# Interface mutations in a minibinder against a DUF374 domain-containing protein

Target, a DUF374 domain-containing protein from the Terrabacteria group: MFYNCKNINFPKEKPAIFALWHAHQCALYANEDRGNLNVMISKSLDGDIIAAATEHMGIKVVRGSHKRSGAAASLALIEKLEQGECAAITIDGPRGPFGVVKDGVINIAKLTQVPIIPMVWYSPSKWLLKFNTWDNFRFPLLGVKTIAVYGDPIYVPSDCSKEEAESYRLKVENALKDLYKYAQDNFDELVKS

Starting binder, 63 residues: SELKEEIMKIAREVVKENGIELDDDQLVLFARYGFMVAAGSDPDKTLERMHEFLAEVVKRIRR

Predicted complex (target, then binder):
């Protein structure tokens, strides 16, 4: 599975905030630096299941209580970024709607001065296992070729106003859409490169 | 599909064997992540490894 995911334009510079749609999270298991990658997961029962799987796959987890310490979990993630580690943020979750970028990624980038790297995952194969969930999650069956495509860095200024933050949110949202179309249109060339 | 049904069957078996209560959405989540972990290994043993991993997850949750 993971060994058939080709990484395209993986960033050389660190730290990075990888921004992705919730549906594309399988690509994180093929991330070239996933041992240095942090994700934020709630302390709910759902979160316990996800954290166990995520840690098993070698990705670091930052836990937060959504009742008491959601802000504390964000601060812990910011601290990891300030220490030079990477973060992955599913920009349309945890509850969607699909494809809509939430403000959280912009705020974290502003506070840390770490660039946002949009990333998408794609395969034209019909051999993708699909679960009927809000996030359109897809999982490649064995032998299916996939690509994870990383976009250009997006820098959020430290003096970014609330009005300017909306334009950066849209920039990230549009970058993900454009990057996904690029992956679709160029799959055959990219998977061979 | 037939594979998805087998994945869900394993998740239900582990839930029953360990006496944990999951609602329908949590059961899908449990099955999904169990399969994701297991599919990164030997494809001939994916479903067996899924059962083993999910049993360990239940032990972790109940602590």
């Amino acid at each position: 599975m993971f060994y058939n995911c080709k990484n395209i334009n993986f960033p050389k510079e660190k730290p990075a905030i990888f921004a992705l749609w919730h549906a594309h999270q399988c690509a994180l298991y093929a991330n070239e630096d996933r041992g240095n990658l942090n994700v934020m997961i709630s302390k709910s029962l759902d979160g316990d299941i996800i954290a166990a799987a995520t840690e098993h796959m070698g990705i670091k987890v930052v836990r937060g209580s959504h009742k008491r310490s959601g802000a504390a979990a964000s601060l812990a993630l910011i601290e990891k970024l300030e220490q030079g580690e990477c973060a992955a943020i599913t920009i349309d979750g945890p509850r969607g709607p699909f494809g809509v970028v939430k403000d959280g990624v912009i705020n974290i980038a502003k506070l840390t001065q770490v660039p946002i790297i949009p990333m998408v995952w794609y395969s034209p194969s019909k051999w993708l296992l699909k679960f009927n969930t809000w996030d359109n999650f897809r999982f490649p069956l064995l032998g299916v070729k996939t690509i994870a495509v990383y976009g250009d860095p997006i820098y959020v200024p430290s003096d970014c106003s609330k009005e300017e933050a909306e334009s950066y949110r849209l920039k990230v949202e549009n970058a993900l859409k454009d990057l996904y179309k690029y992956a679709q249109d160029n799959f055959d060339e990219l998977v061979k490169s | 599909s037939e594979l998805k049904e087998e994945i869900m069957k394993i998740a239900r078996e582990v839930v029953k064997e360990n006496g944990i209560e999951l609602d329908d959405d949590q059961l899908v989540l449990f099955a999904r992540y169990g399969f994701m972990v297991a599919a990164g290994s030997d494809p001939d043993k994916t479903l067996e490894r899924m059962h083993e991993f999910l049993a360990e997850v239940v032990k972790r949750i109940r602590r």

The binder's second helix lay between a helical stretch of the target, from Leu45 to Met57, and a strand-and-loop patch bearing Phe131, Asp135, Phe137 and Phe139. Its first helix reached that patch, and its third lay along the helical stretch. All structures and outcomes were computed, not measured. Each variant was built on and compared with the current lead, initially the starting binder.

## Leu3→Met/Leu29→Ala/Pro43→Asp

Calculations indicated that Leu3→Met/Leu29→Ala/Pro43→Asp strongly disfavored complex formation. Binder Leu29 had rested against target Asp46 and Ile50, whereas the shorter alanine only grazed Ile49. Met3 met target Leu141, and position 43 remained peripheral. Lost packing at position 29 was a plausible cause, though not an isolated one.

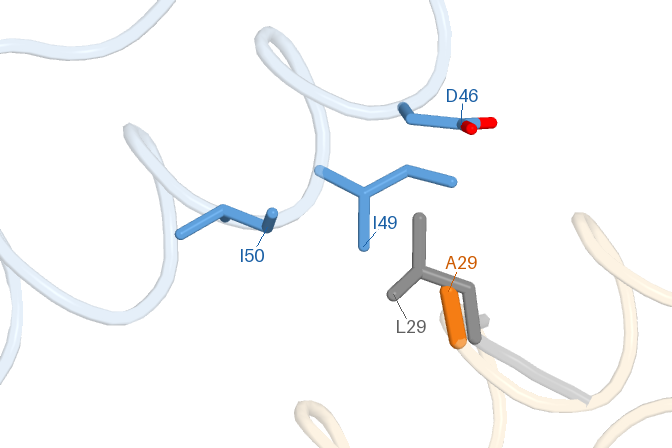
Leu29→Ala near target Asp46, Ile49 and Ile50, with the old side chain gray, the new one orange and target residues blue. Here and below, any dashes link polar atoms that lie close in one sampled model; some don't hold up in repeat predictions, and the text doesn't count them.

## Leu29→Pro/Arg32→Tyr/Phe35→Ile

When modeled, Leu29→Pro/Arg32→Tyr/Phe35→Ile appeared to impair binding severely, and no reliable complex emerged. All three sites lay in the binder's second helix, which proline could distort. Tyrosine also could not reproduce the salt bridge from Arg32 to target Asp135.

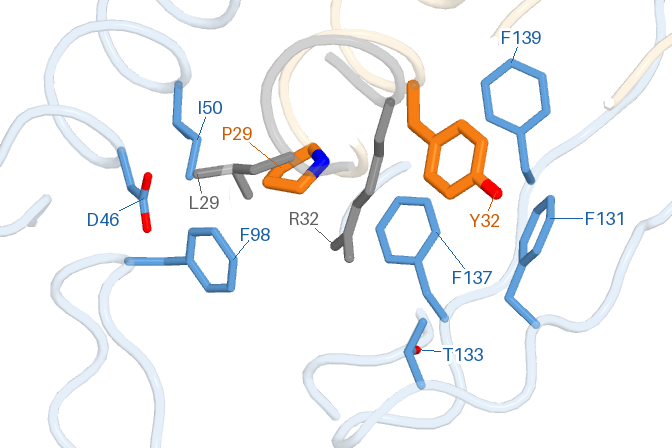
Arg32→Tyr and Leu29→Pro near target Asp46, Ile50, Phe131 and Phe137.

## Arg32→Leu/Tyr33→Gln/Pro43→Val

Predicted engagement of the Arg32→Leu/Tyr33→Gln/Pro43→Val variant faded sharply, leaving its placement uncertain. Binder Tyr33 had hydrogen-bonded to target Gln25 while covering Ile50 and Ala53. Losing that ring together with the neighboring charge probably removed much of the helix's grip.

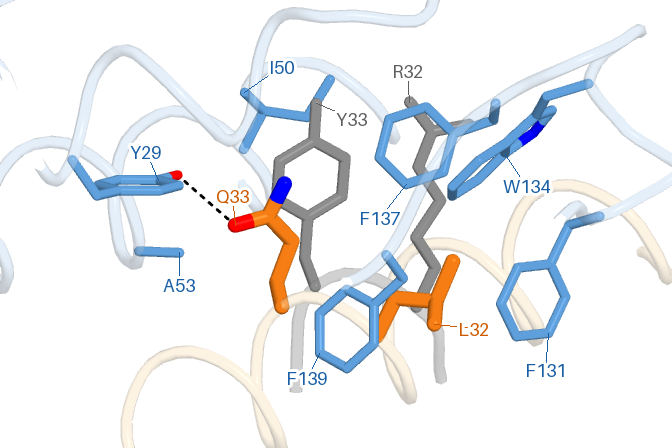
Tyr33→Gln and Arg32→Leu near target Ile50, Ala53, Phe131 and Phe137.

## Asn18→His/Asp23→Ser/Arg32→Ala

With Asn18→His/Asp23→Ser/Arg32→Ala, the complex was expected to form far less readily, and could not be modeled with confidence. Of the residues replaced, only Arg32 had consistently touched the target, lying against Phe131 and Phe137 and pairing with Asp135. Its truncation was therefore the likeliest cause.

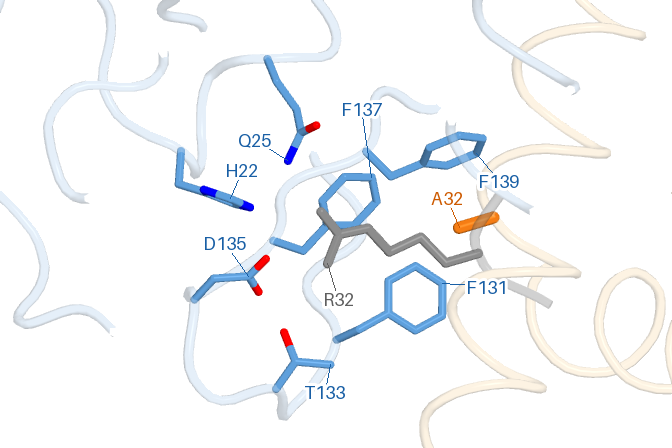
Arg32→Ala near target Phe131, Asp135 and Phe137.

## Leu22→Arg/Phe35→Lys/Ala39→Phe

The Leu22→Arg/Phe35→Lys/Ala39→Phe variant was predicted to bind much less strongly than the current lead, with no dependable binding geometry. It put charges where the binder had met target Leu45, Leu129 and Phe139, and a large ring where alanine had fitted against Phe139. Either kind of mismatch could have contributed.

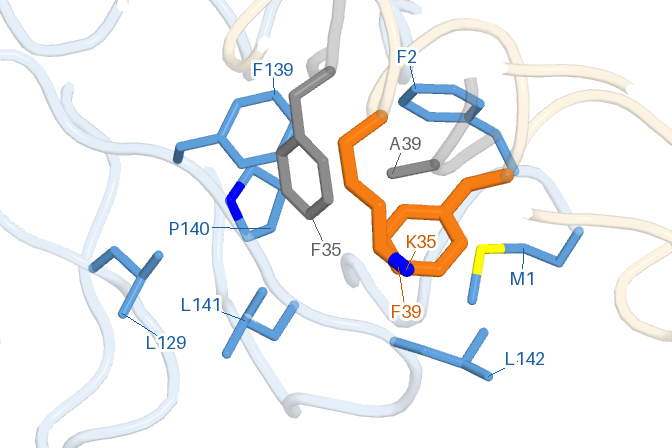
Ala39→Phe and Phe35→Lys near target Leu129, Phe139 and Leu141.

## Phe35→Ala

Phe35→Ala disfavored complex formation in the calculations. The ring had covered target Leu129 and Phe139, while alanine made no lasting contact, and binder Met36 also lost target Phe137. This hydrophobic patch apparently needed a side chain large enough to reach it.

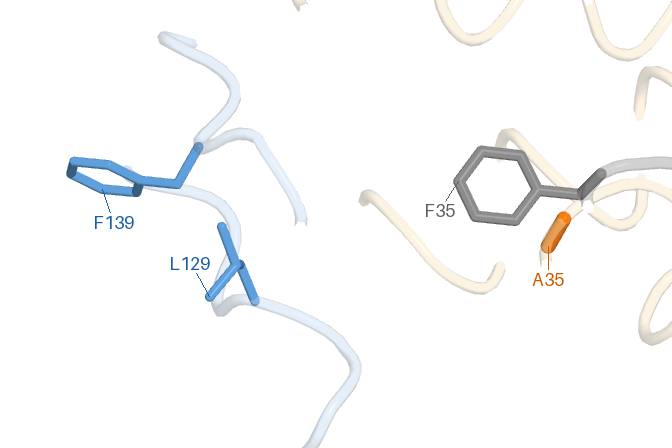
Phe35→Ala near target Leu129 and Phe139.

## Val57→Lys

Modeling suggested that Val57→Lys greatly impaired binding, and yielded no trustworthy arrangement of the chains. Valine, in the binder's third helix, had sat against target Ile49 and Ala52. A long, charged side chain was presumably ill suited to that nonpolar surface.

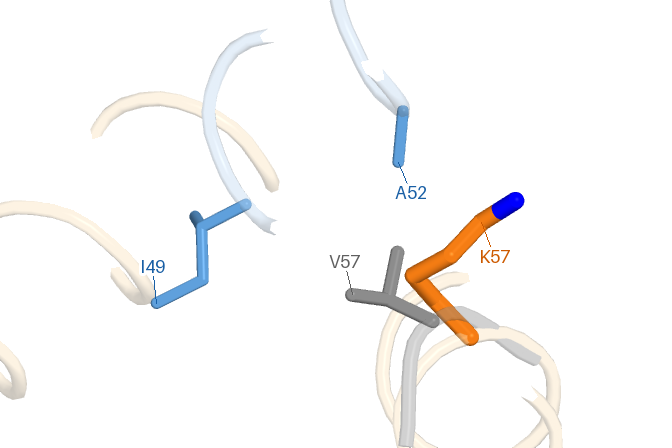
Val57→Lys near target Ile49 and Ala52.

## Leu3→Ile

The Leu3→Ile variant's computed engagement remained about steady. Leucine, in the binder's first helix, had only brushed target Leu129 and Leu141. Isoleucine made firmer contact with Leu141, but this exchange of similar residues at the interface's edge brought no clear benefit and was not retained.

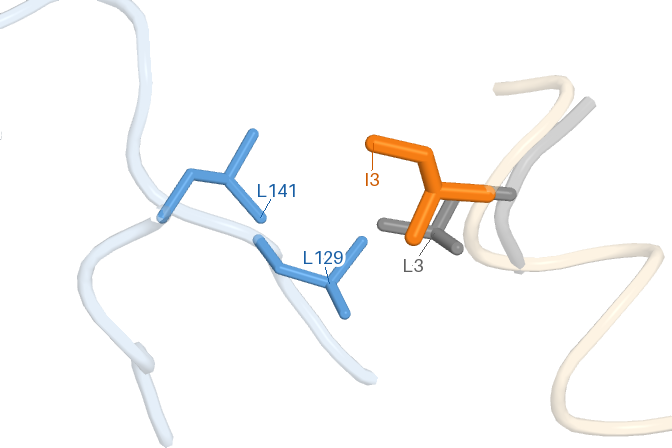
Leu3→Ile near target Leu129 and Leu141.

## Lys4→Glu/Tyr33→Leu/Gly40→Lys

After Lys4→Glu/Tyr33→Leu/Gly40→Lys, the modeled complex formed much less readily. Glu4 lacked lysine's contact with target Phe131 and its hydrogen bond to the Lys130 backbone. Leu33 kept nonpolar contacts but could not hydrogen-bond to target Gln25. Lys40 reached target Met57 while approaching the like-charged Arg34, so each mutation had a possible cost.

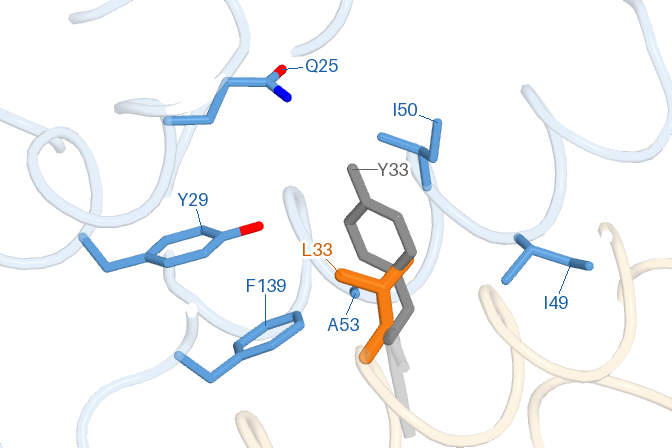
Tyr33→Leu near target Gln25, Ile49, Ile50 and Ala53.

## Gln26→Lys/Met36→Tyr/Val37→Glu

Predicted binding of Gln26→Lys/Met36→Tyr/Val37→Glu fell far below that of the current lead, and its position was unresolved. Gln26 had hydrogen-bonded to target Asp46, Met36 had nestled among Tyr29, Phe137 and Phe139, and Val37 had touched Ala53, His56 and Met57. A rigid ring might have crowded the aromatic pocket, and burying glutamate would likely have been costly.

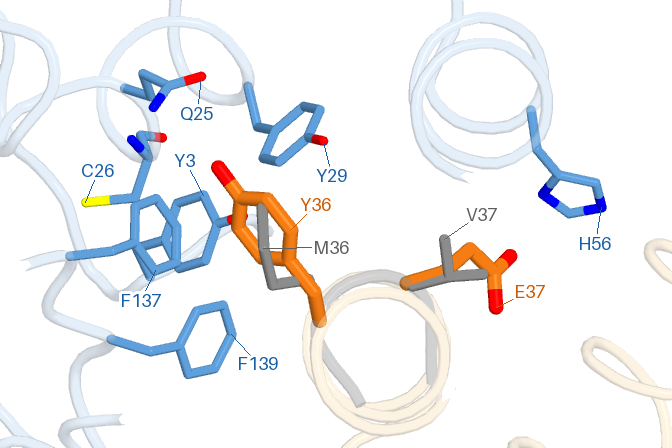
Met36→Tyr and Val37→Glu near target Tyr29, His56, Phe137 and Phe139.

## Arg32→Lys

Calculations showed Arg32→Lys to be roughly neutral toward complex formation. Lysine preserved both the contacts with target Phe131 and Phe137 and the salt bridge to Asp135. Either long, positively charged residue seemed to suit the site, and the current lead kept arginine.

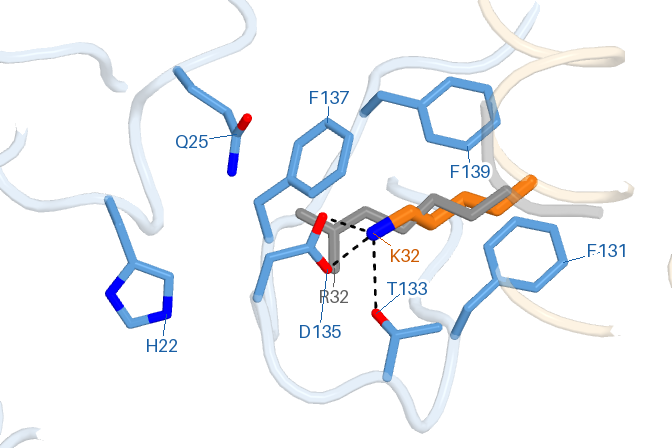
Arg32→Lys near target Phe131, Asp135 and Phe137.

## Leu29→Ile

In the model, Leu29→Ile left binding essentially unaffected. Isoleucine maintained the contacts with target Asp46 and Ile50 and added Ile49. Comparable hydrophobic bulk appeared sufficient here, and the mutation was not carried forward.

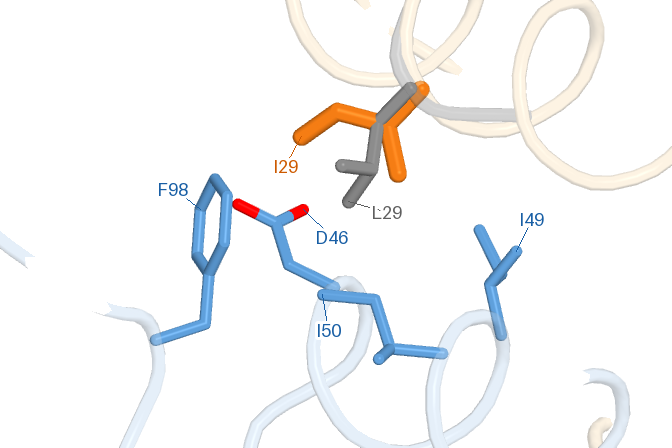
Leu29→Ile near target Asp46, Ile49 and Ile50.

## Arg32→Ile

The Arg32→Ile variant's predicted engagement dropped steeply. Isoleucine still touched target Phe131 and Phe137 and gained Phe139, but the Asp135 salt bridge disappeared. Binder Phe35 and Ala39 also lost target Leu129 and Phe139, respectively. Set beside the lysine result, this suggested that hydrophobic contact could not replace the charge pair.

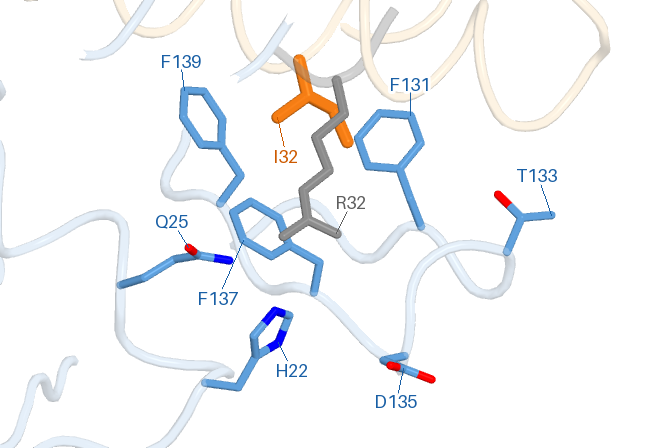
Arg32→Ile near target Phe131, Asp135, Phe137 and Phe139.

## Met36→Leu/Phe53→Trp/Val57→Tyr

With Met36→Leu/Phe53→Trp/Val57→Tyr, the complex was computed to form less readily. Leu36 lost target Phe137 but reached Phe2 and Tyr3, Trp53 exchanged target His56 for Ile49, and Tyr57 hydrogen-bonded to the Ile49 backbone. Binder Leu22, Gln26 and Leu29 lost contacts with target Leu45, Asp46 and Ile50, respectively, suggesting that the larger rings may have shifted the binder.

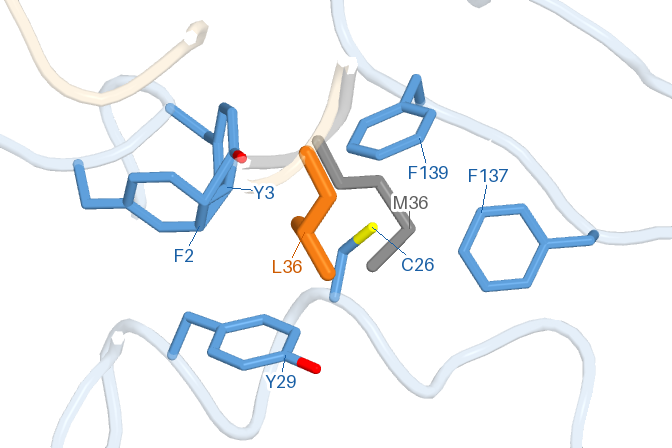
Met36→Leu near target Phe2, Tyr3, Tyr29, Phe137 and Phe139.

## Lys4→Phe

The Lys4→Phe variant was predicted to bind more strongly and became the current lead. Phenylalanine gave up the hydrogen bond to the target Lys130 backbone but stayed against Phe131. Contact between two aromatic rings plausibly outweighed that bond, which was evidently dispensable.

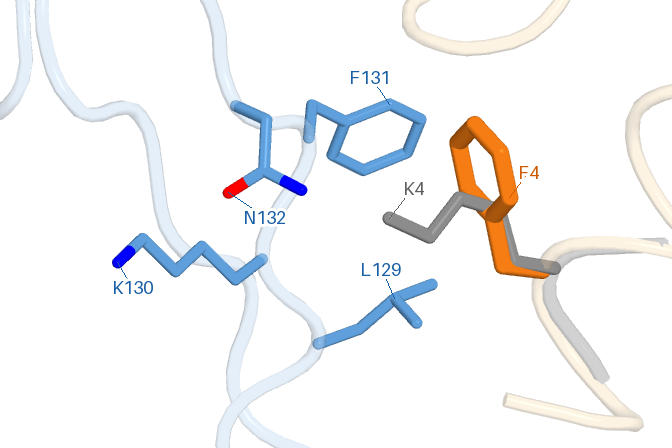
Lys4→Phe near target Lys130 and Phe131.

## Ile20→Phe/Arg32→Leu/Gly40→Thr

Calculations indicated that Ile20→Phe/Arg32→Leu/Gly40→Thr heavily disfavored complex formation relative to the Phe4 lead. Phe20 gained target Leu45, and Thr40 gained Phe2 and Met57. Leu32, however, touched target Phe131 and Phe139 without retaining Phe137 or the Asp135 salt bridge. The resemblance to Arg32→Ile pointed to the missing charge.

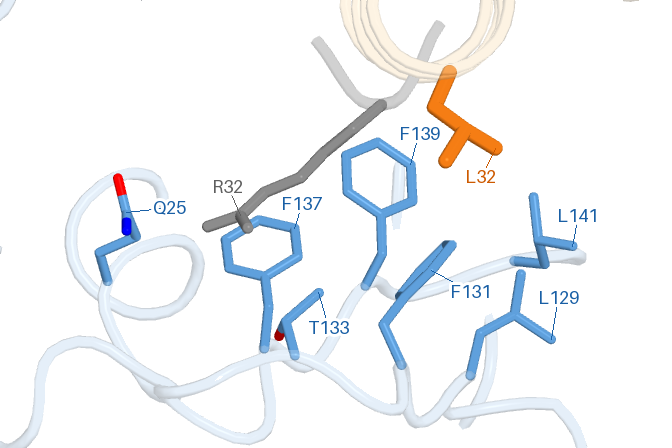
Arg32→Leu near target Phe131, Phe137 and Phe139.

## Asp24→Glu/Gly40→Thr/Phe53→Tyr

When modeled, Asp24→Glu/Gly40→Thr/Phe53→Tyr appeared to enhance binding, and it replaced the current lead. Thr40 met target Met57 and Phe139, where glycine had made no stable contact. Tyr53 stayed against target His56 and hydrogen-bonded to the backbone of Ala52 and Ala53, which phenylalanine's side chain could not do. Position 24 remained off the interface. Thr40 and Tyr53 were thus the likelier contributors, but neither was tested alone.

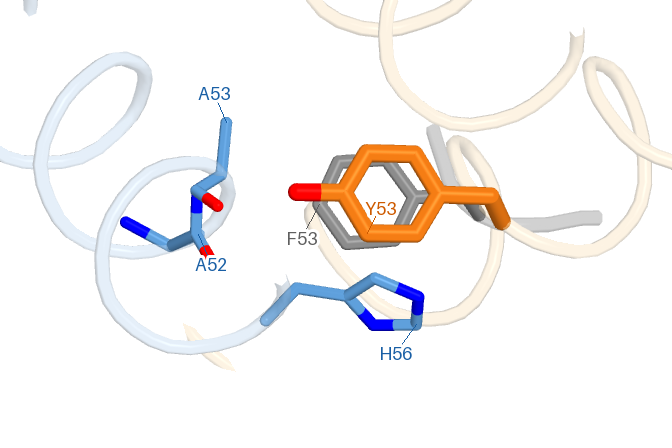
Phe53→Tyr near target Ala52, Ala53 and His56.

## Final design and target preferences

The best design carried Lys4→Phe/Asp24→Glu/Gly40→Thr/Phe53→Tyr. It was predicted to bind better than the starting binder, with a confidently modeled interface.

Final binder: SELFEEIMKIAREVVKENGIELDEDQLVLFARYGFMVAATSDPDKTLERMHEYLAEVVKRIRR

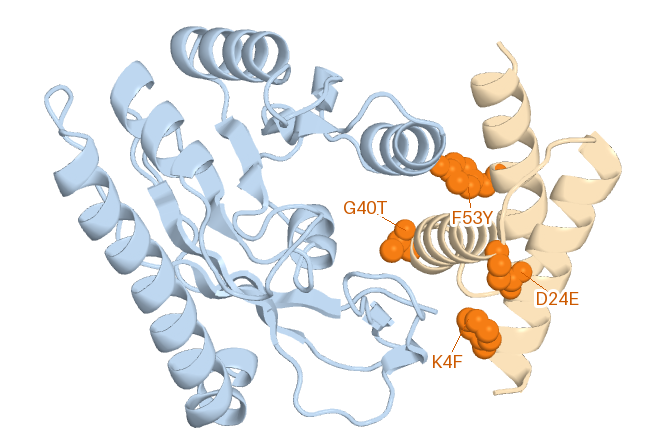
The final complex, with the target pale blue, the binder pale orange and side chains that differ from the start as orange spheres.

The predictions favored a largely hydrophobic interface centered on the binder's second helix, with arginine or lysine at position 32 to pair with target Asp135. Single mutations also supported a large hydrophobic residue at 35 against target Leu129 and Phe139, phenylalanine at 4 against Phe131, and valine over lysine at 57 beside Ala52. Leucine and isoleucine served about equally at 3 and 29.

Evidence from combined mutations was less direct. It favored keeping binder Tyr33 near target Gln25, Met36 in the aromatic pocket, and Val37 and Ala39 on their nonpolar surfaces, while adding Thr40 and Tyr53 together. The changes to avoid were removing the charge at 32, truncating Phe35 and placing charges against nonpolar target surfaces, and probably also introducing proline into the second helix or enlarging 53 and 57 together.